Student: The target is a phasin family protein from Bacteroidales.

Target sequence: MANKREFKKYVEAVGASACEAMMSTYYNVDGVNKDSIAKSIELTLGAVGAAKSNADVTFDKGVKAFAGLKEYSVAKNKFYKKLFVKIKEDFFNSIDEAIKLFNSAIPAEVKEQYKNAVAE

Starting nanobody, numbered sequentially along its chain: QLQLVESGGGLVQAGGSLRLSCTASGRTNYMGWFRQGPGKEREFVALIGWSSGRTYYADSVKGRFTISRDNAKNTLYLQMNSLKSEDTAVYYCAAKPDIWILERYQEYWGKGTRVTVSS

Predicted complex (target, then binder):
Amino acid sequence: MANKREFKKYVEAVGASACEAMMSTYYNVDGVNKDSIAKSIELTLGAVGAAKSNADVTFDKGVKAFAGLKEYSVAKNKFYKKLFVKIKEDFFNSIDEAIKLFNSAIPAEVKEQYKNAVAE
Amino acid sequence: QLQLVESGGGLVQAGGSLRLSCTASGRTNYMGWFRQGPGKEREFVALIGWSSGRTYYADSVKGRFTISRDNAKNTLYLQMNSLKSEDTAVYYCAAKPDIWILERYQEYWGKGTRVTVSS
């Protein structure tokens, strides 16, 4: 399991890379729906912020709730494993929503030209 | 379907250097390196953006590893210096989806290359 700090840097990097592509499109590509691109950037930044905030959630039970230190450690580790699975799922689902909105902002003919250039 | 082929892994003494390469079968939006140490989950190492060339590093490797890209060859590099035993892992090349083409986030992964750092 990656530590909390490394996870936060990862989601920042994913979000920043997506936002760079969205911003470049906003400013440099004619015929796009700029309001939709702006919203897709907002969704991307929101997803990053939510993932970072949720990574700060802590195990709320003390040792006294368990038979011993071993049982406490097992429960604590299981909690954080499940937590980070959920946080990752929610983050990428939110990124998917932003990508769909971004794609809707680009006319089909512009997408086709881009696909042809990439295939070369 | 995008294909990624890594190379450059091996055995190296602590303090040494190694360079990993990853060649992509087509153009990507951005690429990065991840690693998985024994008994650990896969973790982020470094990422480079296609349009800006902006780089991002995990704290554990910052200052020691350098990510770079040769766009003409569709090849990603990771220069690893001052290697530590903690860097022992299988290193995976990953390409992030081109958000113009895909409607959902989907990462493409190589098979991995093993790096072992002996003390």
């Amino acid at each position: 399991m990656a530590n909390k700090r490394e996870f936060k840097k990862y989601v920042e990097a994913v979000g920043a890379s997506a936002c760079e592509a969205m911003m470049s499109t906003y400013y440099n590509v004619d015929g796009v729906n700029k309001d939709s691109i702006a919203k897709s950037i907002e969704l991307t930044l929101g997803a990053v912020g939510a993932a970072k905030s949720n990574a700060d959630v802590t195990f709320d039970k003390g040792v006294k709730a368990f038979a011993g230190l071993k049982e406490y450690s097992v429960a604590k580790n299981k909690f954080y494993k499940k937590l980070f699975v959920k946080i990752k799922e929610d983050f990428f689902n939110s990124i998917d929503e932003a990508i769909k909105l971004f794609n809707s902002a680009i006319p089909a003919e512009v997408k086709e030209q881009y696909k042809n250039a990439v295939a070369e | 379907q995008l294909q990624l082929v890594e190379s450059g892994g091996g055995l190296v003494q602590a303090g040494g250097s190694l360079r990993l390469s990853c060649t992509a079968s087509g153009r990507t939006n951005y690429m990065g390196w991840f690693r998985q140490g024994p008994g650990k989950e896969r973790e982020f190492v470094a990422l480079i953006g296609w349009s800006s060339g902006r780089t991002y590093y995990a704290d554990s490797v910052k200052g020691r590893f350098t990510i770079s890209r040769d766009n003409a060859k569709n090849t990603l590099y990771l220069q690893m210096n001052s290697l530590k035993s903690e860097d022992t892992a299988v290193y995976y090349c990953a390409a992030k989806p081109d958000i113009w083409i895909l409607e959902r986030y989907q990462e493409y992964w190589g098979k991995g290359t093993r790096v072992t750092v002996s003390s």

Tutor: Every binding outcome here is computed from predicted structures, and nothing is measured.

Student: For the variant with W to I at position 100, which way does binding move?

Tutor: Downward: predicted binding deteriorates. A large aromatic side chain in the binder's CDR3 loop becomes a smaller, branched one. Neither design has a reliable placement on the target, so contacts cannot explain the drop. W100 stays.

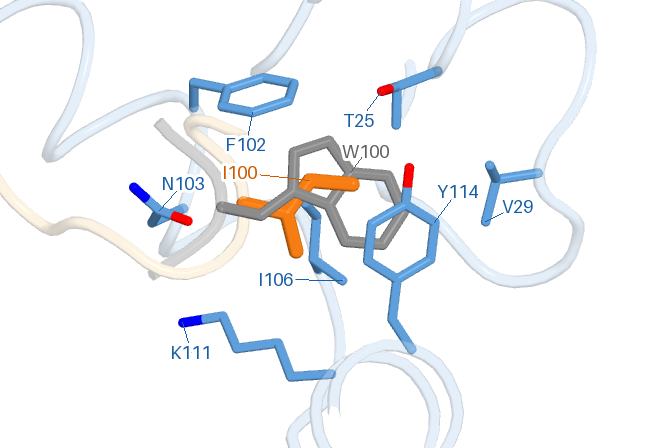
W to I at position 100, with the old side chain gray, the new one orange, and target residues including T25, F102 and Y114 blue. Dashes in these pictures mark polar contacts in a single prediction; the text goes by what most predictions agree on, which may be fewer bonds.

Student: Would L to V at position 47 disrupt binding?

Tutor: Yes, binding is predicted to suffer. This framework side chain remains hydrophobic but loses a carbon. With both complexes uncertain, no particular contact can be blamed, and the starting design stands.

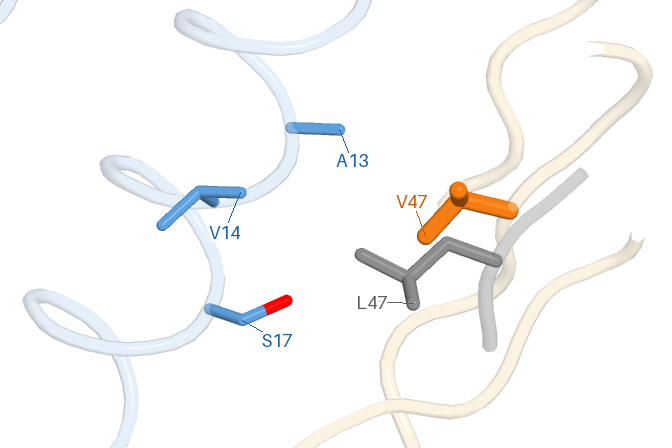
L to V at position 47, with target A13, V14 and S17.

Student: Does E to W at position 103 tend to improve or spoil binding?

Tutor: It tends to spoil it in the prediction. An acidic CDR3 residue becomes a bulky aromatic, but the binder still has no dependable position from which to read a cause. E103 is retained.

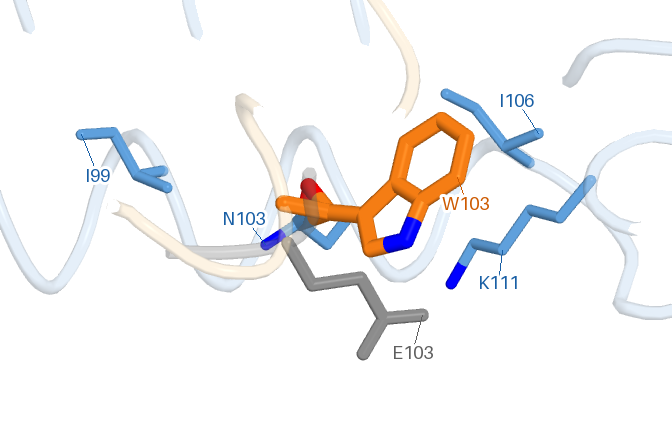
E to W at position 103, with the old binder laid onto the new pose beside target I99, N103, I106 and K111.

Student: Does Y to R at position 56 weaken or strengthen binding?

Tutor: It weakens predicted binding. An aromatic ring at the edge of CDR2 gives way to a long, positively charged side chain. Again, neither model is reliable enough to say why, and the mutation is dropped.

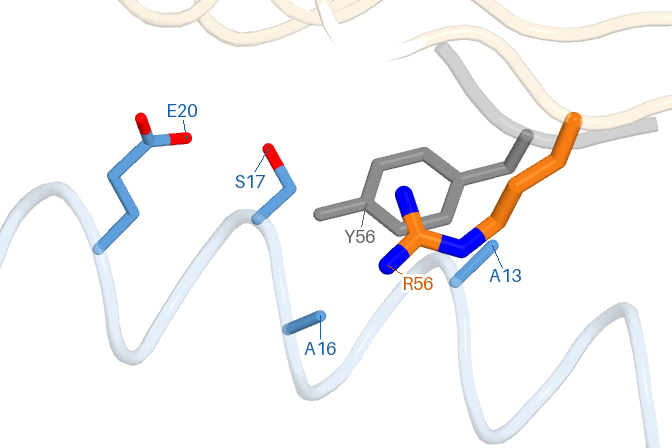
Y to R at position 56, with target A13, A16, S17 and E20.

Student: Is the variant with G to L at position 49 a stronger binder?

Tutor: Yes, it is predicted to be stronger. The previously uncertain binder now takes a well-defined position, with L49, at the start of CDR2, resting against target A16 and S17. Glycine has no side chain to offer, so leucine plausibly fills the space over these small helix residues. This becomes the best design so far.

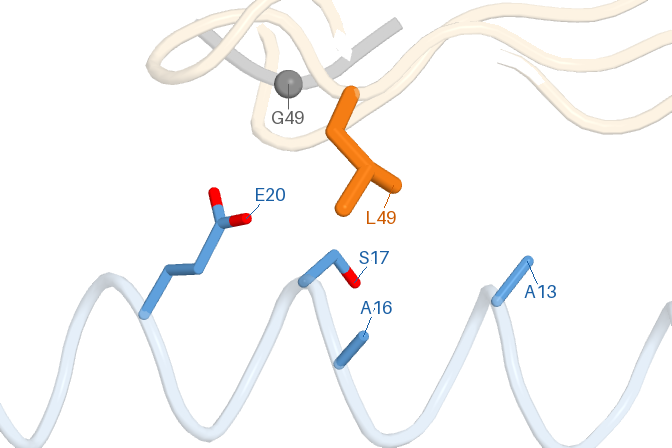
G to L at position 49, with target A13, A16, S17 and E20.

Student: With L49 in place, in which direction does Y to R at position 56 take binding?

Tutor: Sharply downward, according to the prediction. Binder Y56 lies against target A13, whereas the arginine variant has no reliable placement. A flat ring can cover alanine's methyl group, and a flexible, charged side chain probably does that poorly. Y56 stays.

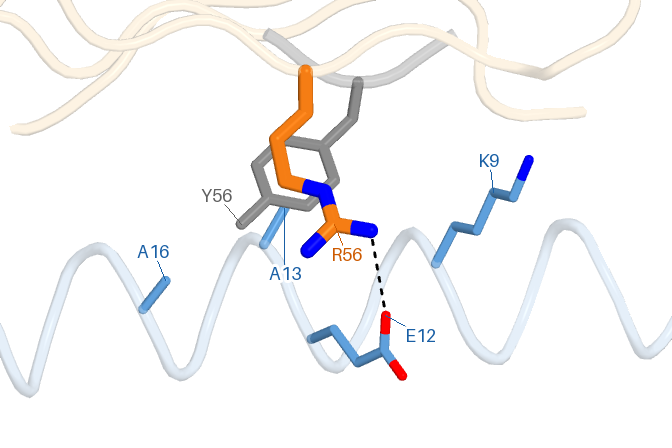
Y to R at position 56, with target K9, E12, A13 and A16.

Student: Would Y to N at position 105, together with E to V at position 107, disrupt binding?

Tutor: Yes, modelled binding is disrupted. Binder Y105 sits against target V14, F92, I95 and I99 and makes a backbone hydrogen bond to D96, while binder E107 hydrogen-bonds to target Y10. After the mutations, the complex is uncertain. Asparagine offers little to a hydrophobic patch, and valine's side chain cannot hydrogen-bond, so either or both could be responsible. Neither is kept.

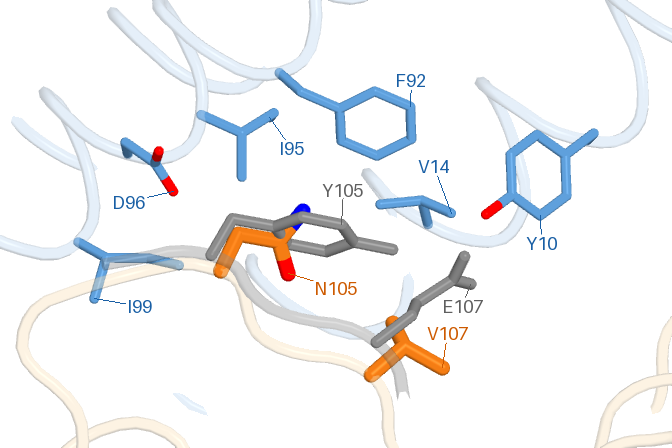
Y to N at position 105 and E to V at position 107, with target Y10, V14, F92, I95, D96 and I99.

Student: On the L49 design, does W to I at position 100 improve or spoil binding?

Tutor: It is expected to spoil it. Binder W100 hydrogen-bonds to target T25 and touches T25, V29, F102, I106, V110 and Y114. Isoleucine keeps only F102, I106 and Y114. It seems too small to span this pocket, and it lacks tryptophan's ring NH for the hydrogen bond. W100 remains.

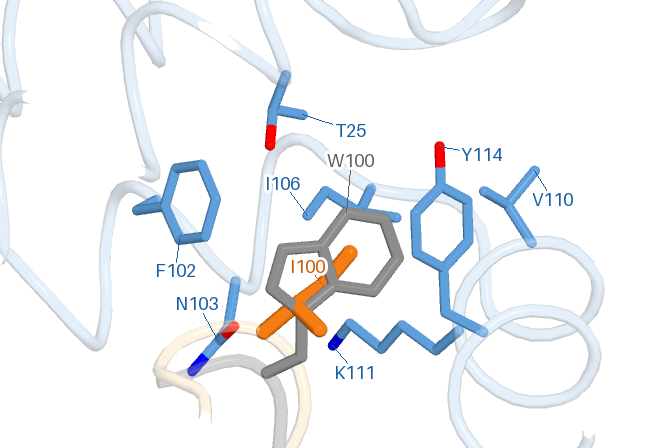
W to I at position 100, with target T25, F102, I106, V110 and Y114.

Student: Does Y to K at position 56 weaken or strengthen binding?

Tutor: It greatly weakens predicted binding. The ring that covers target A13 is gone, and the binder can no longer be placed with confidence. Lysine and arginine fare alike, suggesting that this spot suits a ring better than a long positive side chain, perhaps partly because target K9 is nearby. The tyrosine is kept.

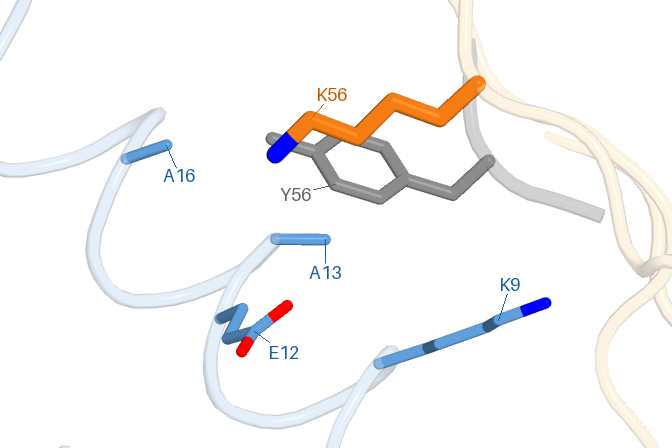
Y to K at position 56, with target K9, E12, A13 and A16.

Student: Is the variant with L to D at position 49 and R to F at position 104 a stronger binder?

Tutor: No, it is predicted to be much weaker. Beforehand, binder L49 rests on target A16 and S17, and binder R104 only grazes target D96 and I99. Afterwards, no trustworthy arrangement emerges. Burying aspartate where leucine sits could be costly, as could removing a positive charge near D96, but the effects cannot be separated. Both mutations are discarded.

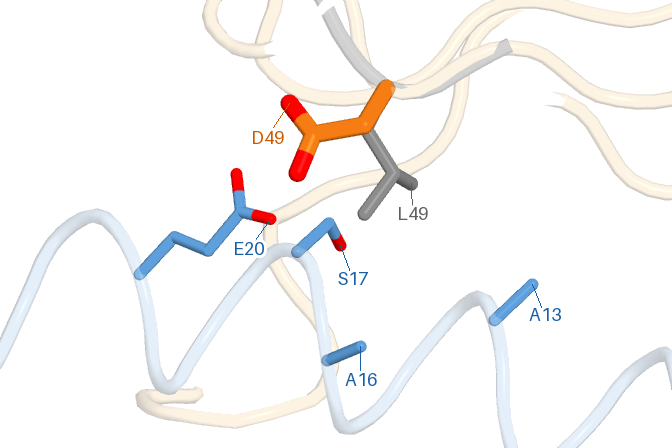
L to D at position 49, with the variant laid onto the earlier design's pose beside target A13, A16, S17 and E20.

Student: For L to K at position 49 alone, which way does binding go?

Tutor: Downward: computed binding deteriorates steeply. Leucine's fit against target A16 and S17 gives way to an uncertain complex. Lysine has ample length but carries a charge, while glycine has no reach, so the position appears to need nonpolar bulk. L49 stays.

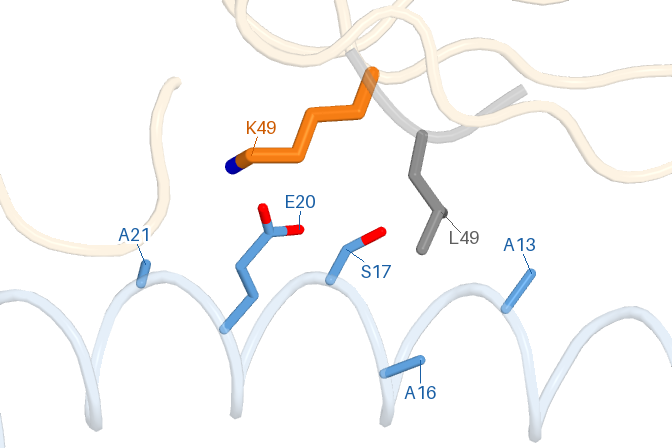
L to K at position 49, with target A13, A16, S17, E20 and A21.

Student: Would Y to Q at position 30, together with L to I at position 47, disrupt binding?

Tutor: No, the pair greatly enhances predicted binding. In CDR1, binder Y30 leans on target V14 and S17. Glutamine instead touches A13 and hydrogen-bonds to its backbone and to S17, which suits an amide able to both donate and accept. Binder I47 meets target Y10 and A13, just as leucine does.

Elsewhere, binder F44 gains contact with target E6 and K9, and binder L49 with target A13, while binder N29 loses its hydrogen bonds and packing with target S17. The binder may be settling differently along this helix, though this variant cannot assign the credit to either mutation. Both carry forward in the best design so far.

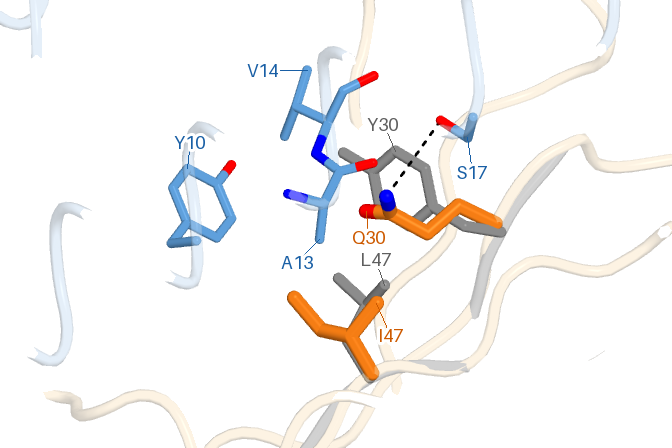
Y to Q at position 30 and L to I at position 47, with target Y10, A13, V14 and S17.

Student: Does Q to Y at position 30, combined with I to P at position 99, tend to improve or spoil binding?

Tutor: It tends to spoil modelled binding. Tyrosine returns to target V14 and S17, giving up glutamine's hydrogen bonds, although binder N29 regains its bonds to S17. Binder I99 touches target A21, M22, I99 and F102; proline loses M22 but keeps the rest, along with a backbone hydrogen bond to target N103.

Binder L49, K96 and W100 also lose their links to target A13, Y10 and K111, respectively. Either mutation could contribute to the decline, and neither is adopted.

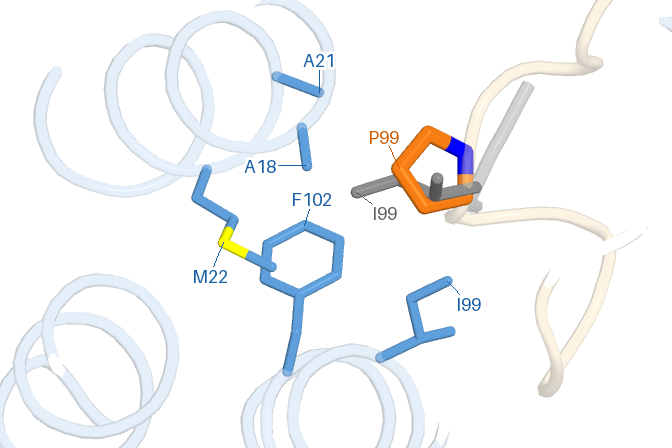
I to P at position 99, with target A18, A21, M22, I99 and F102.

Student: Does I to Y at position 101 weaken or strengthen binding?

Tutor: It strengthens predicted binding. In CDR3, I101 hardly reaches target K115, whereas tyrosine lies against it, plausibly because the longer ring can meet lysine's hydrocarbon stem. Binder Y105 also gains contact with target I99, while binder L49 loses target A13. Y101 joins the best design so far.

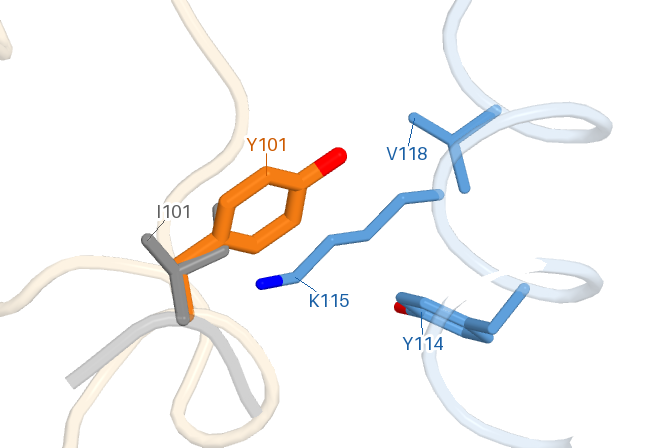
I to Y at position 101, with target Y114, K115 and V118.

Student: Is the variant with W to E at position 100 a stronger binder?

Tutor: No, it is computed to be far weaker. Glutamate still touches target F102, I106 and Y114, but loses V29, V110, K111 and T25, including the hydrogen bond. Binder D98 also parts from target Y114, and binder K96 from target V14, though binder Y101 picks up target V118. A smaller, charged side chain probably underfills this largely hydrophobic pocket and pays to shed its water. W100 stays.

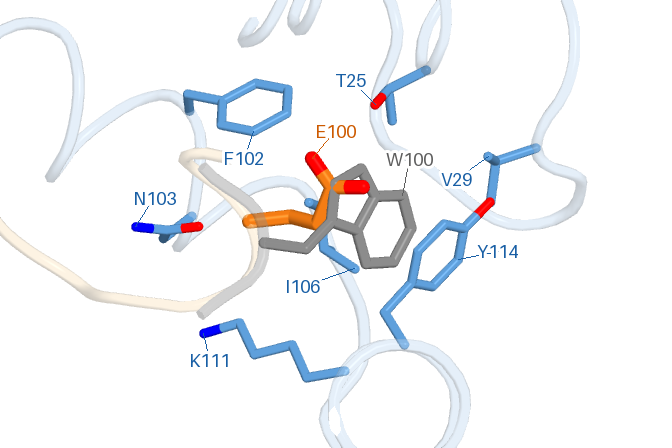
W to E at position 100, with target T25, V29, F102, I106, K111 and Y114.

Student: For Y to W at position 105, what is the direction of any change?

Tutor: Downward: binding is expected to deteriorate. Tryptophan keeps tyrosine's contacts with target F92, I95 and I99 and the backbone hydrogen bond to D96, trading packing against D96 for V14. Binder L49 regains target A13, but binder Q30 loses its hydrogen bond to target S17. The larger ring may nudge the binder, although such similar contacts do not clearly explain the result. Y105 is retained.

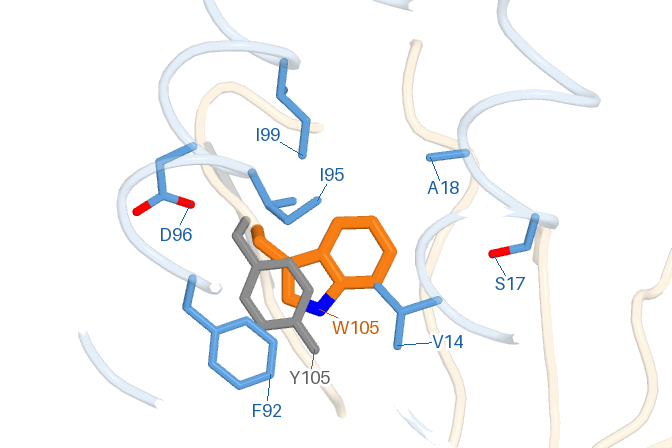
Y to W at position 105, with target V14, F92, I95, D96 and I99.

Student: Would W to L at position 100 disrupt binding?

Tutor: Yes, predicted binding is severely disrupted. Of tryptophan's partners, leucine keeps only target F102, I106 and Y114. Binder Q30 loses its hydrogen bond to target S17, and binder D98 and Y105 lose packing against target Y114 and I99, respectively. New contacts from binder I99 to target A18 and binder Y101 to target Y114 apparently do not compensate. Hydrophobicity alone seems insufficient without tryptophan's breadth and its bond to target T25, and W100 remains.

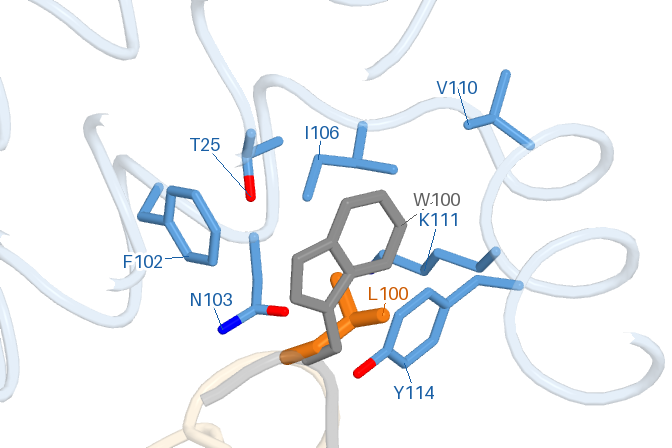
W to L at position 100, with target T25, F102, I106, V110, K111 and Y114.

Student: Does I to L at position 47 tend to improve or spoil binding?

Tutor: It spoils it badly in the prediction. Binder I47 touches target Y10 and A13, while leucine here reaches only Y10. Binder Q30 loses its hydrogen bond to target S17, and binder F44 leaves target K9. The side chains are isomers, so shape is the likely cause. Valine also fares poorly in the starting design, suggesting that isoleucine's length matters along with its branch near the backbone. This isolated reversal supports a contribution from I47 itself, which stays.

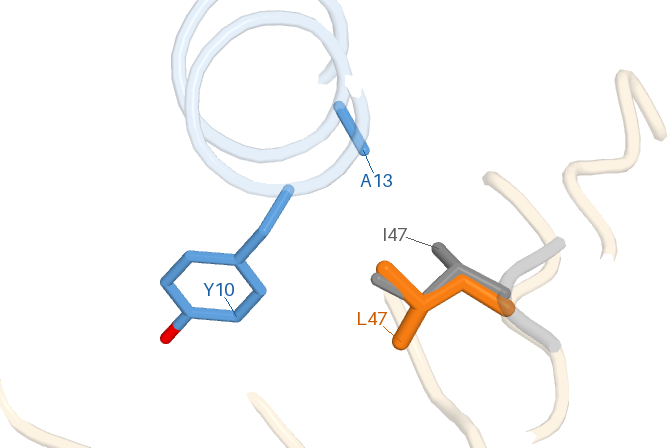
I to L at position 47, with target Y10 and A13.

Student: Which design comes out best overall?

Tutor: The one combining Y to Q at position 30, L to I at position 47, G to L at position 49 and I to Y at position 101. It is predicted to bind far better than the start, with a confidently modelled interface.

Final sequence: QLQLVESGGGLVQAGGSLRLSCTASGRTNQMGWFRQGPGKEREFVAIILWSSGRTYYADSVKGRFTISRDNAKNTLYLQMNSLKSEDTAVYYCAAKPDIWYLERYQEYWGKGTRVTVSS

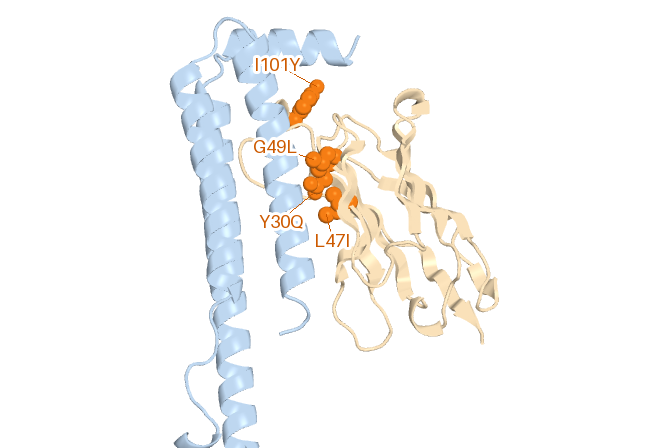
The whole final complex, with the target pale blue, the binder pale orange and the side chains that differ from the start as orange spheres.

Student: What does this target want from a binder?

Tutor: Along the target helix bearing Y10, A13, A16 and S17, the predictions favor closely fitting, uncharged binder side chains: isoleucine at 47, leucine at 49 and tyrosine at 56. Glutamine at 30 adds hydrogen bonds, though its benefit is never isolated. Binder D59 forms salt bridges with target R5 and K9, and binder R104 with target D96, but their individual worth is untested.

In CDR3, the predictions favor aromatics: tryptophan at 100 to span the pocket between target T25, F102 and Y114, tyrosine at 101 to reach target K115, and tyrosine at 105 against target F92, I95 and I99.

They disfavor glycine or lysine at 49, positive charge at 56, smaller or charged replacements at 100, and a larger ring at 105. Even a conservative mutation deserves caution, since merely moving a methyl branch at 47 brings a large loss in predicted binding.